Engineer: What is the target, and where does the binder sit?

Analyst: It is a putative ribosomal protein L7Ae from Parabasalia. The site is mostly helical, with a hydrophobic patch bordered by polar and charged residues. All structures and binding outcomes here are computed, not measured.

Engineer: The target sequence is: METVIEHGLHQINLSGNVAKGIRCTIKAILKGKARLVLLADDCENKDYKNLVAGLCKKHNVKLQAVEKKELLGRALGLTHFKADGSVRRQMNCGACAIIRYGSVDTQELDEFRKAFDPAVEEQA

The starting minibinder, 91 residues long, is: GRELVRIMRNNGIDEKIIRSAQDIYKELREEEHMGEEEATLMALAMSSYRVVKRYGPDSPQVQGVKNELERRGAKMALAVHELMKEYAINN

Computed backbone of the complex, before any changes:
Amino acid sequence: METVIEHGLHQINLSGNVAKGIRCTIKAILKGKARLVLLADDCENKDYKNLVAGLCKKHNVKLQAVEKKELLGRALGLTHFKADGSVRRQMNCGACAIIRYGSVDTQELDEFRKAFDPAVEEQA
Amino acid sequence: GRELVRIMRNNGIDEKIIRSAQDIYKELREEEHMGEEEATLMALAMSSYRVVKRYGPDSPQVQGVKNELERRGAKMALAVHELMKEYAINN
């Protein structure tokens, strides 16, 4: 489940459009551009979570929880690497919003959309 | 963070709620890289859930938060404040 999210979101970030962080996520929801919102459960602040959950509920946007904000940070290209391949800097992401899924036909994107895209959830 | 604390204290808001707002402010600054003024206003707006739960939606404390956001012309933060107030009332 989390691997599908990380790999799929990575592909969406490359070929589509993802609002990264709470500020951009709020803007995407308010403008009606958000298709799916992902929220990290390990964000300790309940007011942060309540805000994202409330926006999604009011605007009928699907909210998908993920376990760790590190997952979102890695998927969205916020991890910086040293020359030896180890992590130089890990920037976390507590919330993001998918605006466009992109057009690249990859297994990772397909698996993500089948699992989480509300427009695809009923495909037989 | 000092401006956020000053605003909340001036409006009679409990220290536990202020501490929670400071945690939000810190996260917005450090993880979201939000500017100081934007983080102050957003943290104030996001704290409205707790302020409404503690003092009620018609309290001077809630009105004080709204007035401060209005004075600053903080349109996104005002939208967040109204959402948090609505969410607190309905839950």

Is the effect of M46R on affinity positive, negative, or null?

Analyst: Strongly negative, in the prediction. M46, on binder helix 3, lies against target Y48 and L51. With arginine, the binder cannot be placed reliably, probably because a charge is costly to bury in that hydrophobic patch.

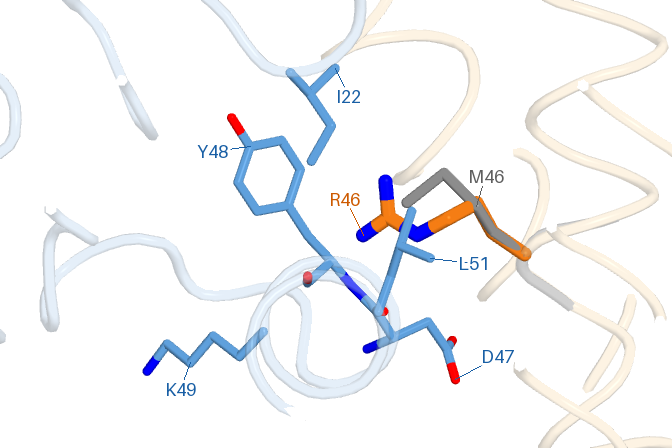
M46R laid onto the earlier pose near target Y48 and L51, with the old side chain gray, the new one orange and target residues blue. In every panel, a dashed line is a polar contact in that particular model; a bond that most other predictions lack is treated as absent in the text.

Engineer: What is the net effect on binding of L83V?

Analyst: A large predicted gain, making this the best design so far. On binder helix 5, leucine touches target G54, L55 and K58. Valine keeps G54 and L55, while binder M84 gains target N50 and binder Y87 gains target A53. The shorter side chain may let the helix settle closer. V83 carries forward.

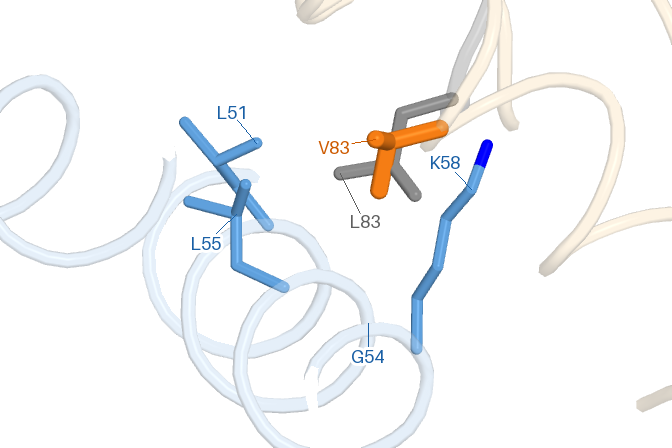
L83V beside target G54, L55 and K58.

Engineer: What does E32Q do to target engagement?

Analyst: It probably weakens it. E32, on binder helix 2, rests against target G21 and I22 and hydrogen-bonds to the I22 backbone and to Y48. Glutamine retains only the I22 interactions. The two are similar in size, so the carboxylate, with both oxygens able to accept hydrogen bonds, seems to matter.

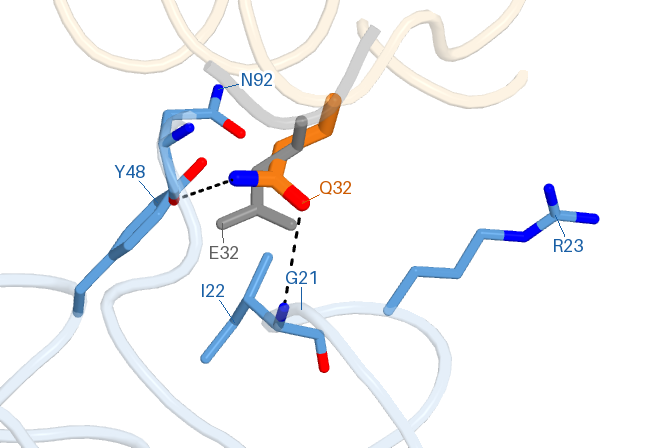
E32Q with target G21, I22 and Y48.

Engineer: How does E38T look for binding?

Analyst: Poor; predicted binding deteriorates. E38, on binder helix 3, forms a salt bridge with target R23. Threonine is short and neutral and hardly reaches that arginine, which likely explains the loss.

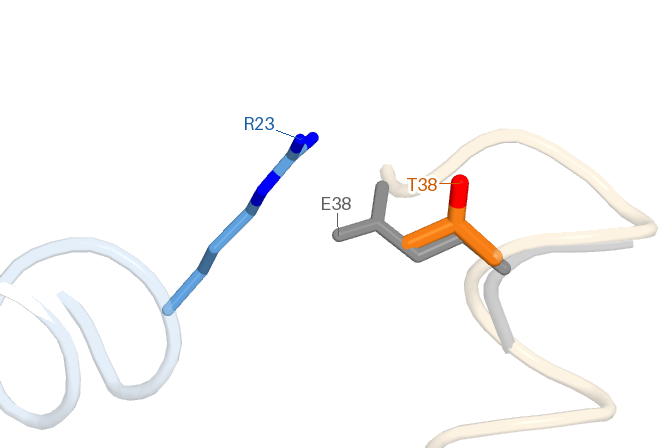
E38T beside target R23.

Engineer: Is E32I positive, negative, or null for affinity?

Analyst: Negative, by a large computed margin. No dependable bound arrangement emerges. Isoleucine's side chain cannot replace glutamate's hydrogen bonds to target Y48 and the I22 backbone, so an anchor is presumably lost.

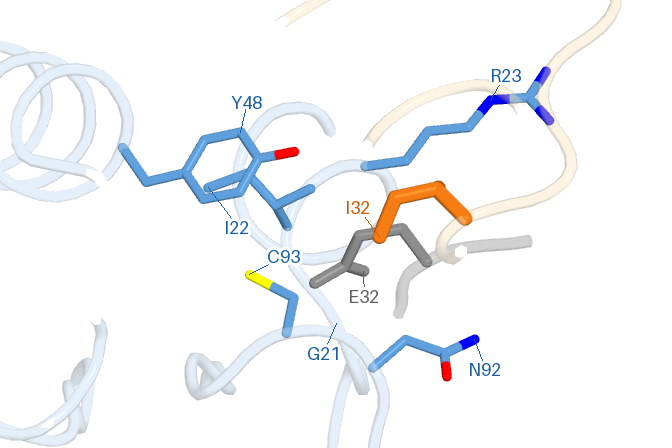
E32I near target G21, I22 and Y48.

Engineer: What is the net effect of altering the best design so far with M76E?

Analyst: A net loss in predicted binding. M76, on binder helix 5, lies across target I26 and K27. Glutamate keeps only K27, and binder V80 also loses I26. A charge may suit the lysine, but apparently not the hydrophobic surface beside it.

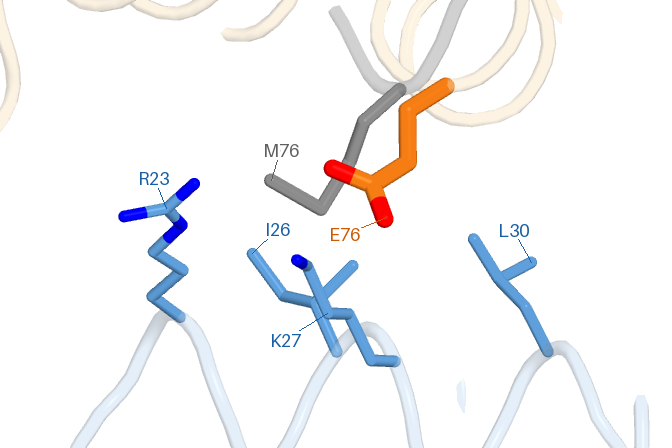
M76E with target I26 and K27.

Engineer: Predict the consequence of S20Y for engagement.

Analyst: Probably much weaker engagement. S20, on binder helix 2, hydrogen-bonds to target D47. With tyrosine, the binder's placement is uncertain. The ring may be too bulky to put its hydroxyl where serine's fits.

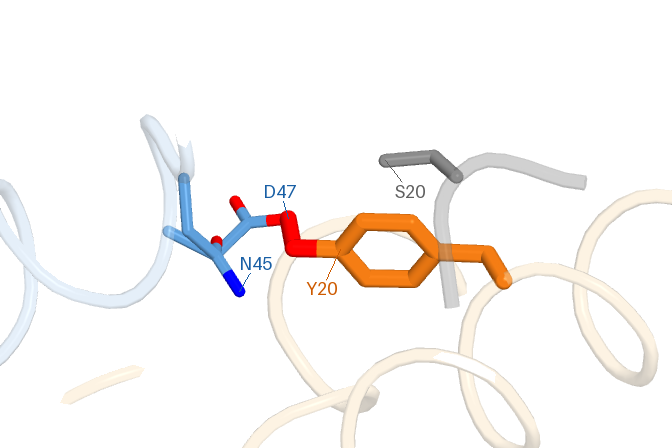
S20Y near target N45 and D47.

Engineer: How does Y49R look?

Analyst: Unfavorable, with weaker binding expected. Y49, on binder helix 3, only grazes target N50. Arginine makes fuller contact there, but binder Y87 loses target A53. The new contact may come at the expense of helix 5's fit.

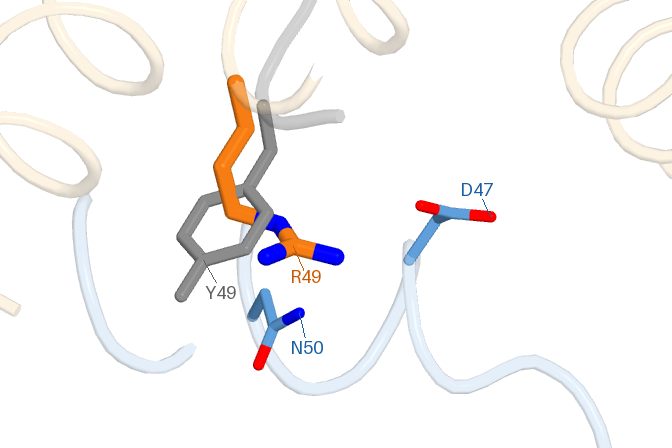
Y49R beside target D47 and N50.

Engineer: Which way does I24Y move affinity, if at all?

Analyst: Sharply down, as modelled. I24, on binder helix 2, touches target D47, and tyrosine keeps that contact and adds a hydrogen bond to it. Elsewhere, binder V83 gains target L51 and binder Y87 hydrogen-bonds to target N50. However, Y87 leaves target A53 and G54, and binder M84 leaves N50. The large ring seems to shift the binder, costing more than the new bonds return.

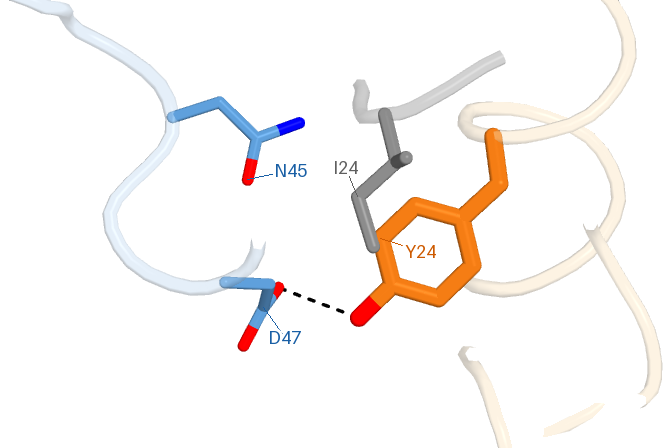
I24Y with target N45 and D47.

Engineer: What is the net effect of V80Y?

Analyst: A large loss in predicted binding. V80, on binder helix 5, nestles against target I26 and L51. The tyrosine design has no trustworthy docked position, which suggests too little room for a ring.

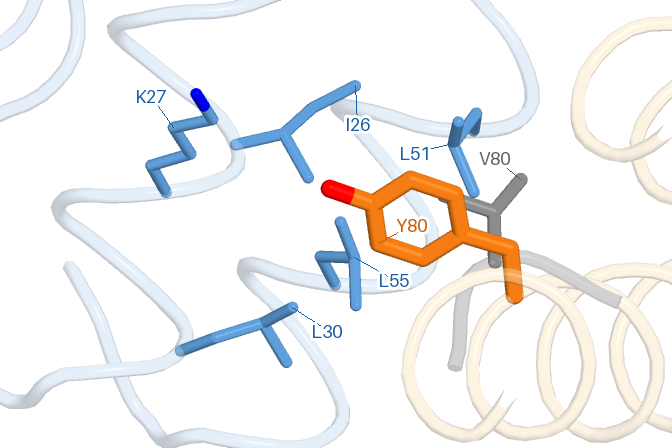
V80Y among target I26, L30, L51 and L55.

Engineer: What should M76Y mean for engagement?

Analyst: Probably weaker engagement. Tyrosine keeps methionine's contact with target K27 but trades I26 for L30. Both replacements at this binder position give up target I26, pointing to that contact as the useful one.

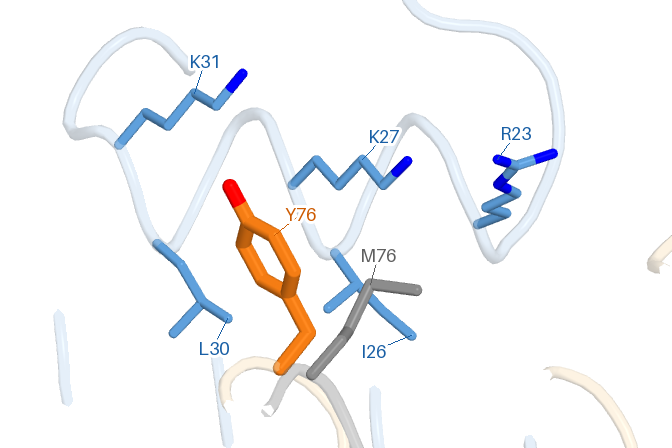
M76Y beside target I26, K27 and L30.

Engineer: How does Y87K look for binding?

Analyst: Very poor; computed binding falls steeply. Y87, on binder helix 5, covers target N50, A53 and G54, whereas lysine touches only N50. Alanine and glycine leave a shallow surface that a broad ring likely covers better than a thin, charged chain.

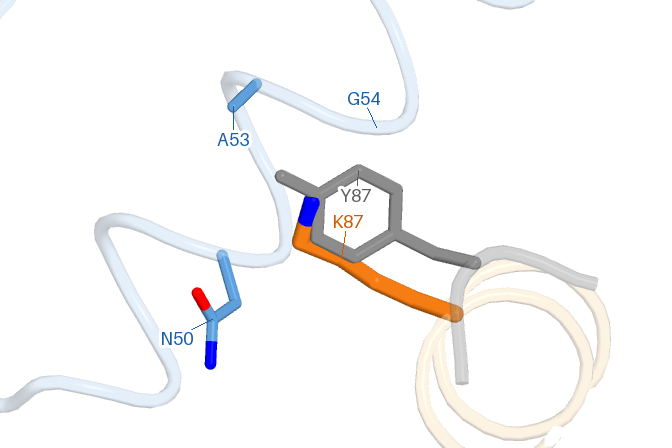
Y87K with target N50, A53 and G54.

Engineer: Is the effect of I24T positive, negative, or null?

Analyst: Positive for predicted affinity, so T24 joins V83 in the best design so far. Isoleucine's contact with target D47 gives way to a hydrogen bond from threonine to target N45, and binder M84 now reaches D47. Given the tyrosine result, this polar edge seems to favor a hydroxyl on a small side chain.

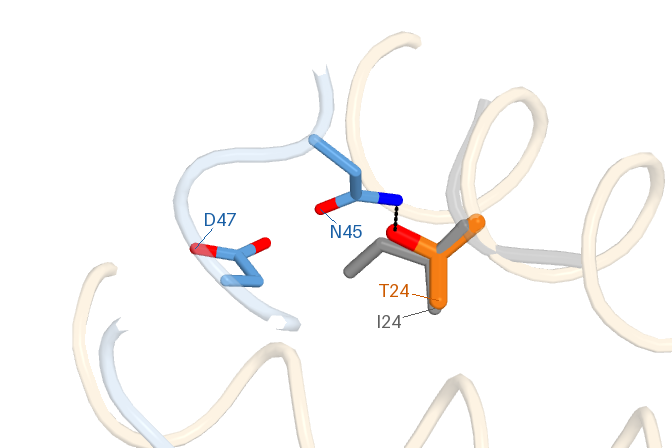
I24T beside target N45 and D47.

Engineer: On balance, what does E31T do to binding?

Analyst: Essentially no net effect is predicted. E31, on binder helix 2, merely brushes target N92, and threonine has no lasting contact with the target. There appears to be little to lose in this design, and E31 stays.

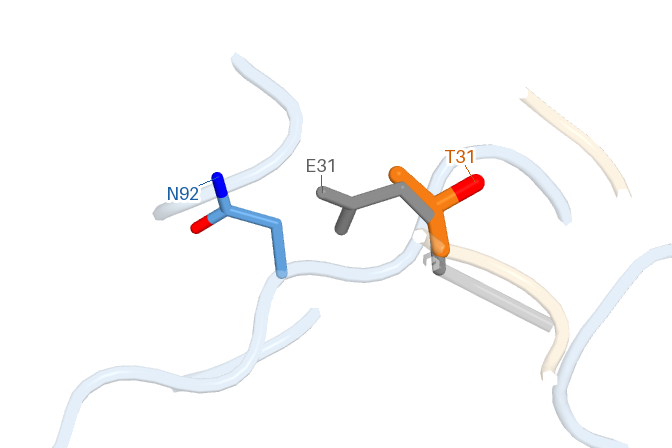
E31T near target N92.

Engineer: Predict the consequence of V80Y with T24 in place.

Analyst: Probably much weaker engagement again. Here tyrosine keeps valine's contacts with target I26 and L51 and adds L30, while binder E27 and L28 gain target Y48. But binder E32 loses target G21 and its hydrogen bond to Y48, and binder M42 loses target I26. Making room for the ring apparently disturbs other anchors.

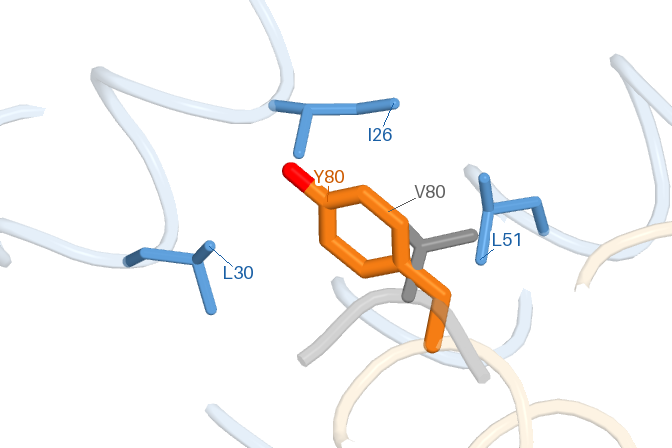
V80Y with target I26, L30 and L51.

Engineer: How does E27L look?

Analyst: Promising: predicted binding improves, and L27 is carried into the best design so far. E27, on binder helix 2, hydrogen-bonds to target N45, while leucine lies against both N45 and Y48. Binder E32 also gains packing against Y48, and binder E31 forms a salt bridge with target K69. A nonpolar neighbor plausibly suits the aromatic ring, and binder T24 still gives N45 a polar partner.

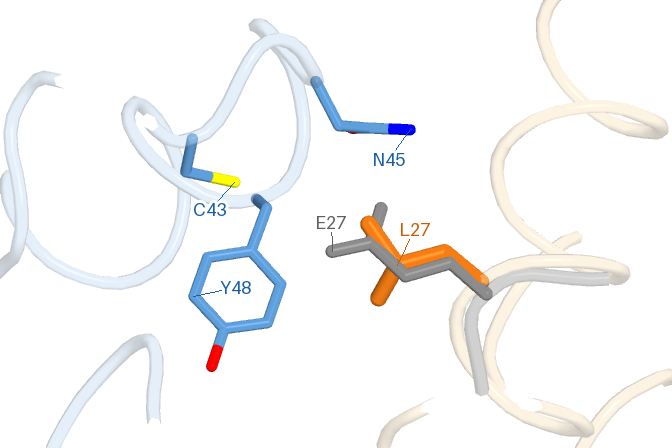
E27L beside target C43, N45 and Y48.

Engineer: Does M34N raise affinity, lower it, or leave it alone?

Analyst: It is expected to lower it. M34, in a binder loop, leans on target R23. Asparagine does too, and binder E38 adds packing against that arginine, so the contacts do not explain the decline.

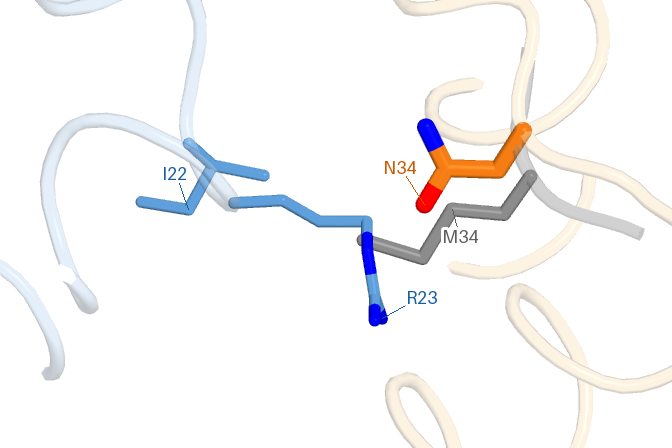
M34N near target I22 and R23.

Engineer: What is the net effect of E32I with T24 and L27 present?

Analyst: A net loss in modelled binding. Isoleucine still touches target I22, but gives up G21, Y48 and glutamate's hydrogen bonds. Binder M46 and Y87 gain target D47 and K57, respectively, while binder M76 and M84 lose target R23 and D47. The penalty is milder than before, perhaps because the altered helix 2 helps hold the binder in place.

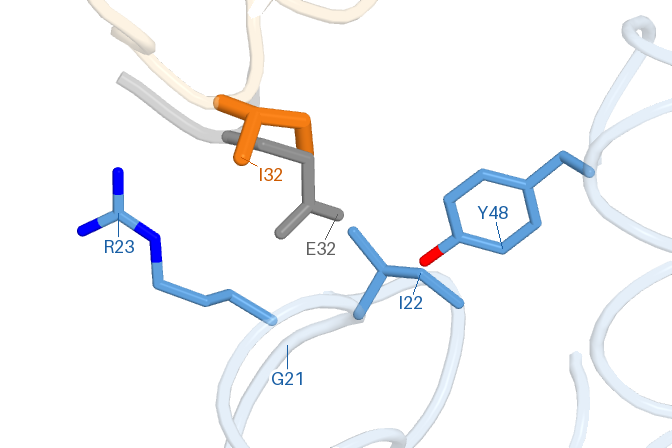
E32I with target G21, I22, R23 and Y48.

Engineer: Which design is best overall?

Analyst: I24T/E27L/L83V, which is predicted to bind far better than the start and has a confidently modelled interface. Its sequence is: GRELVRIMRNNGIDEKIIRSAQDTYKLLREEEHMGEEEATLMALAMSSYRVVKRYGPDSPQVQGVKNELERRGAKMALAVHEVMKEYAINN

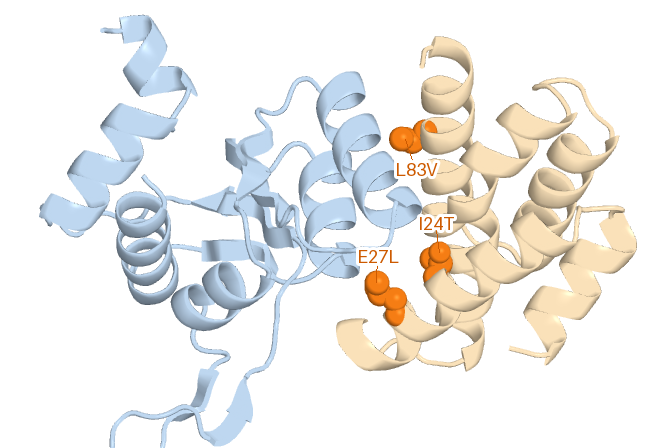
The whole complex, with the target pale blue, the binder pale orange and the I24T/E27L/L83V side chains as orange spheres.

Engineer: What does this target want from a binder?

Analyst: At the center, the predictions favor nonpolar side chains of fitting size. Binder M42, M46, M76, V80 and M84 cover the patch formed by target I26, Y48 and L51. A compact valine at binder 83 suits target G54 and L55, and the ring of binder Y87 spans target N50, A53 and G54. Leucine at binder 27 extends the cover on target Y48.

Around that center, they favor specific polar partners: glutamate at binder 32 for target Y48 and the I22 backbone, threonine at binder 24 for target N45, and glutamate at binder 38 for target R23, with binder M34 alongside. Binder E31, R50 and E86 form salt bridges with target K69, D47 and K58, respectively, though no change isolates the worth of those bridges.

The predictions argue against charges at binder 46, 76 and 87, bulky rings at 20, 24, 76 and 80, and giving up the carboxylates at 32 and 38. They also suggest judging any added contact by what it displaces elsewhere in the interface.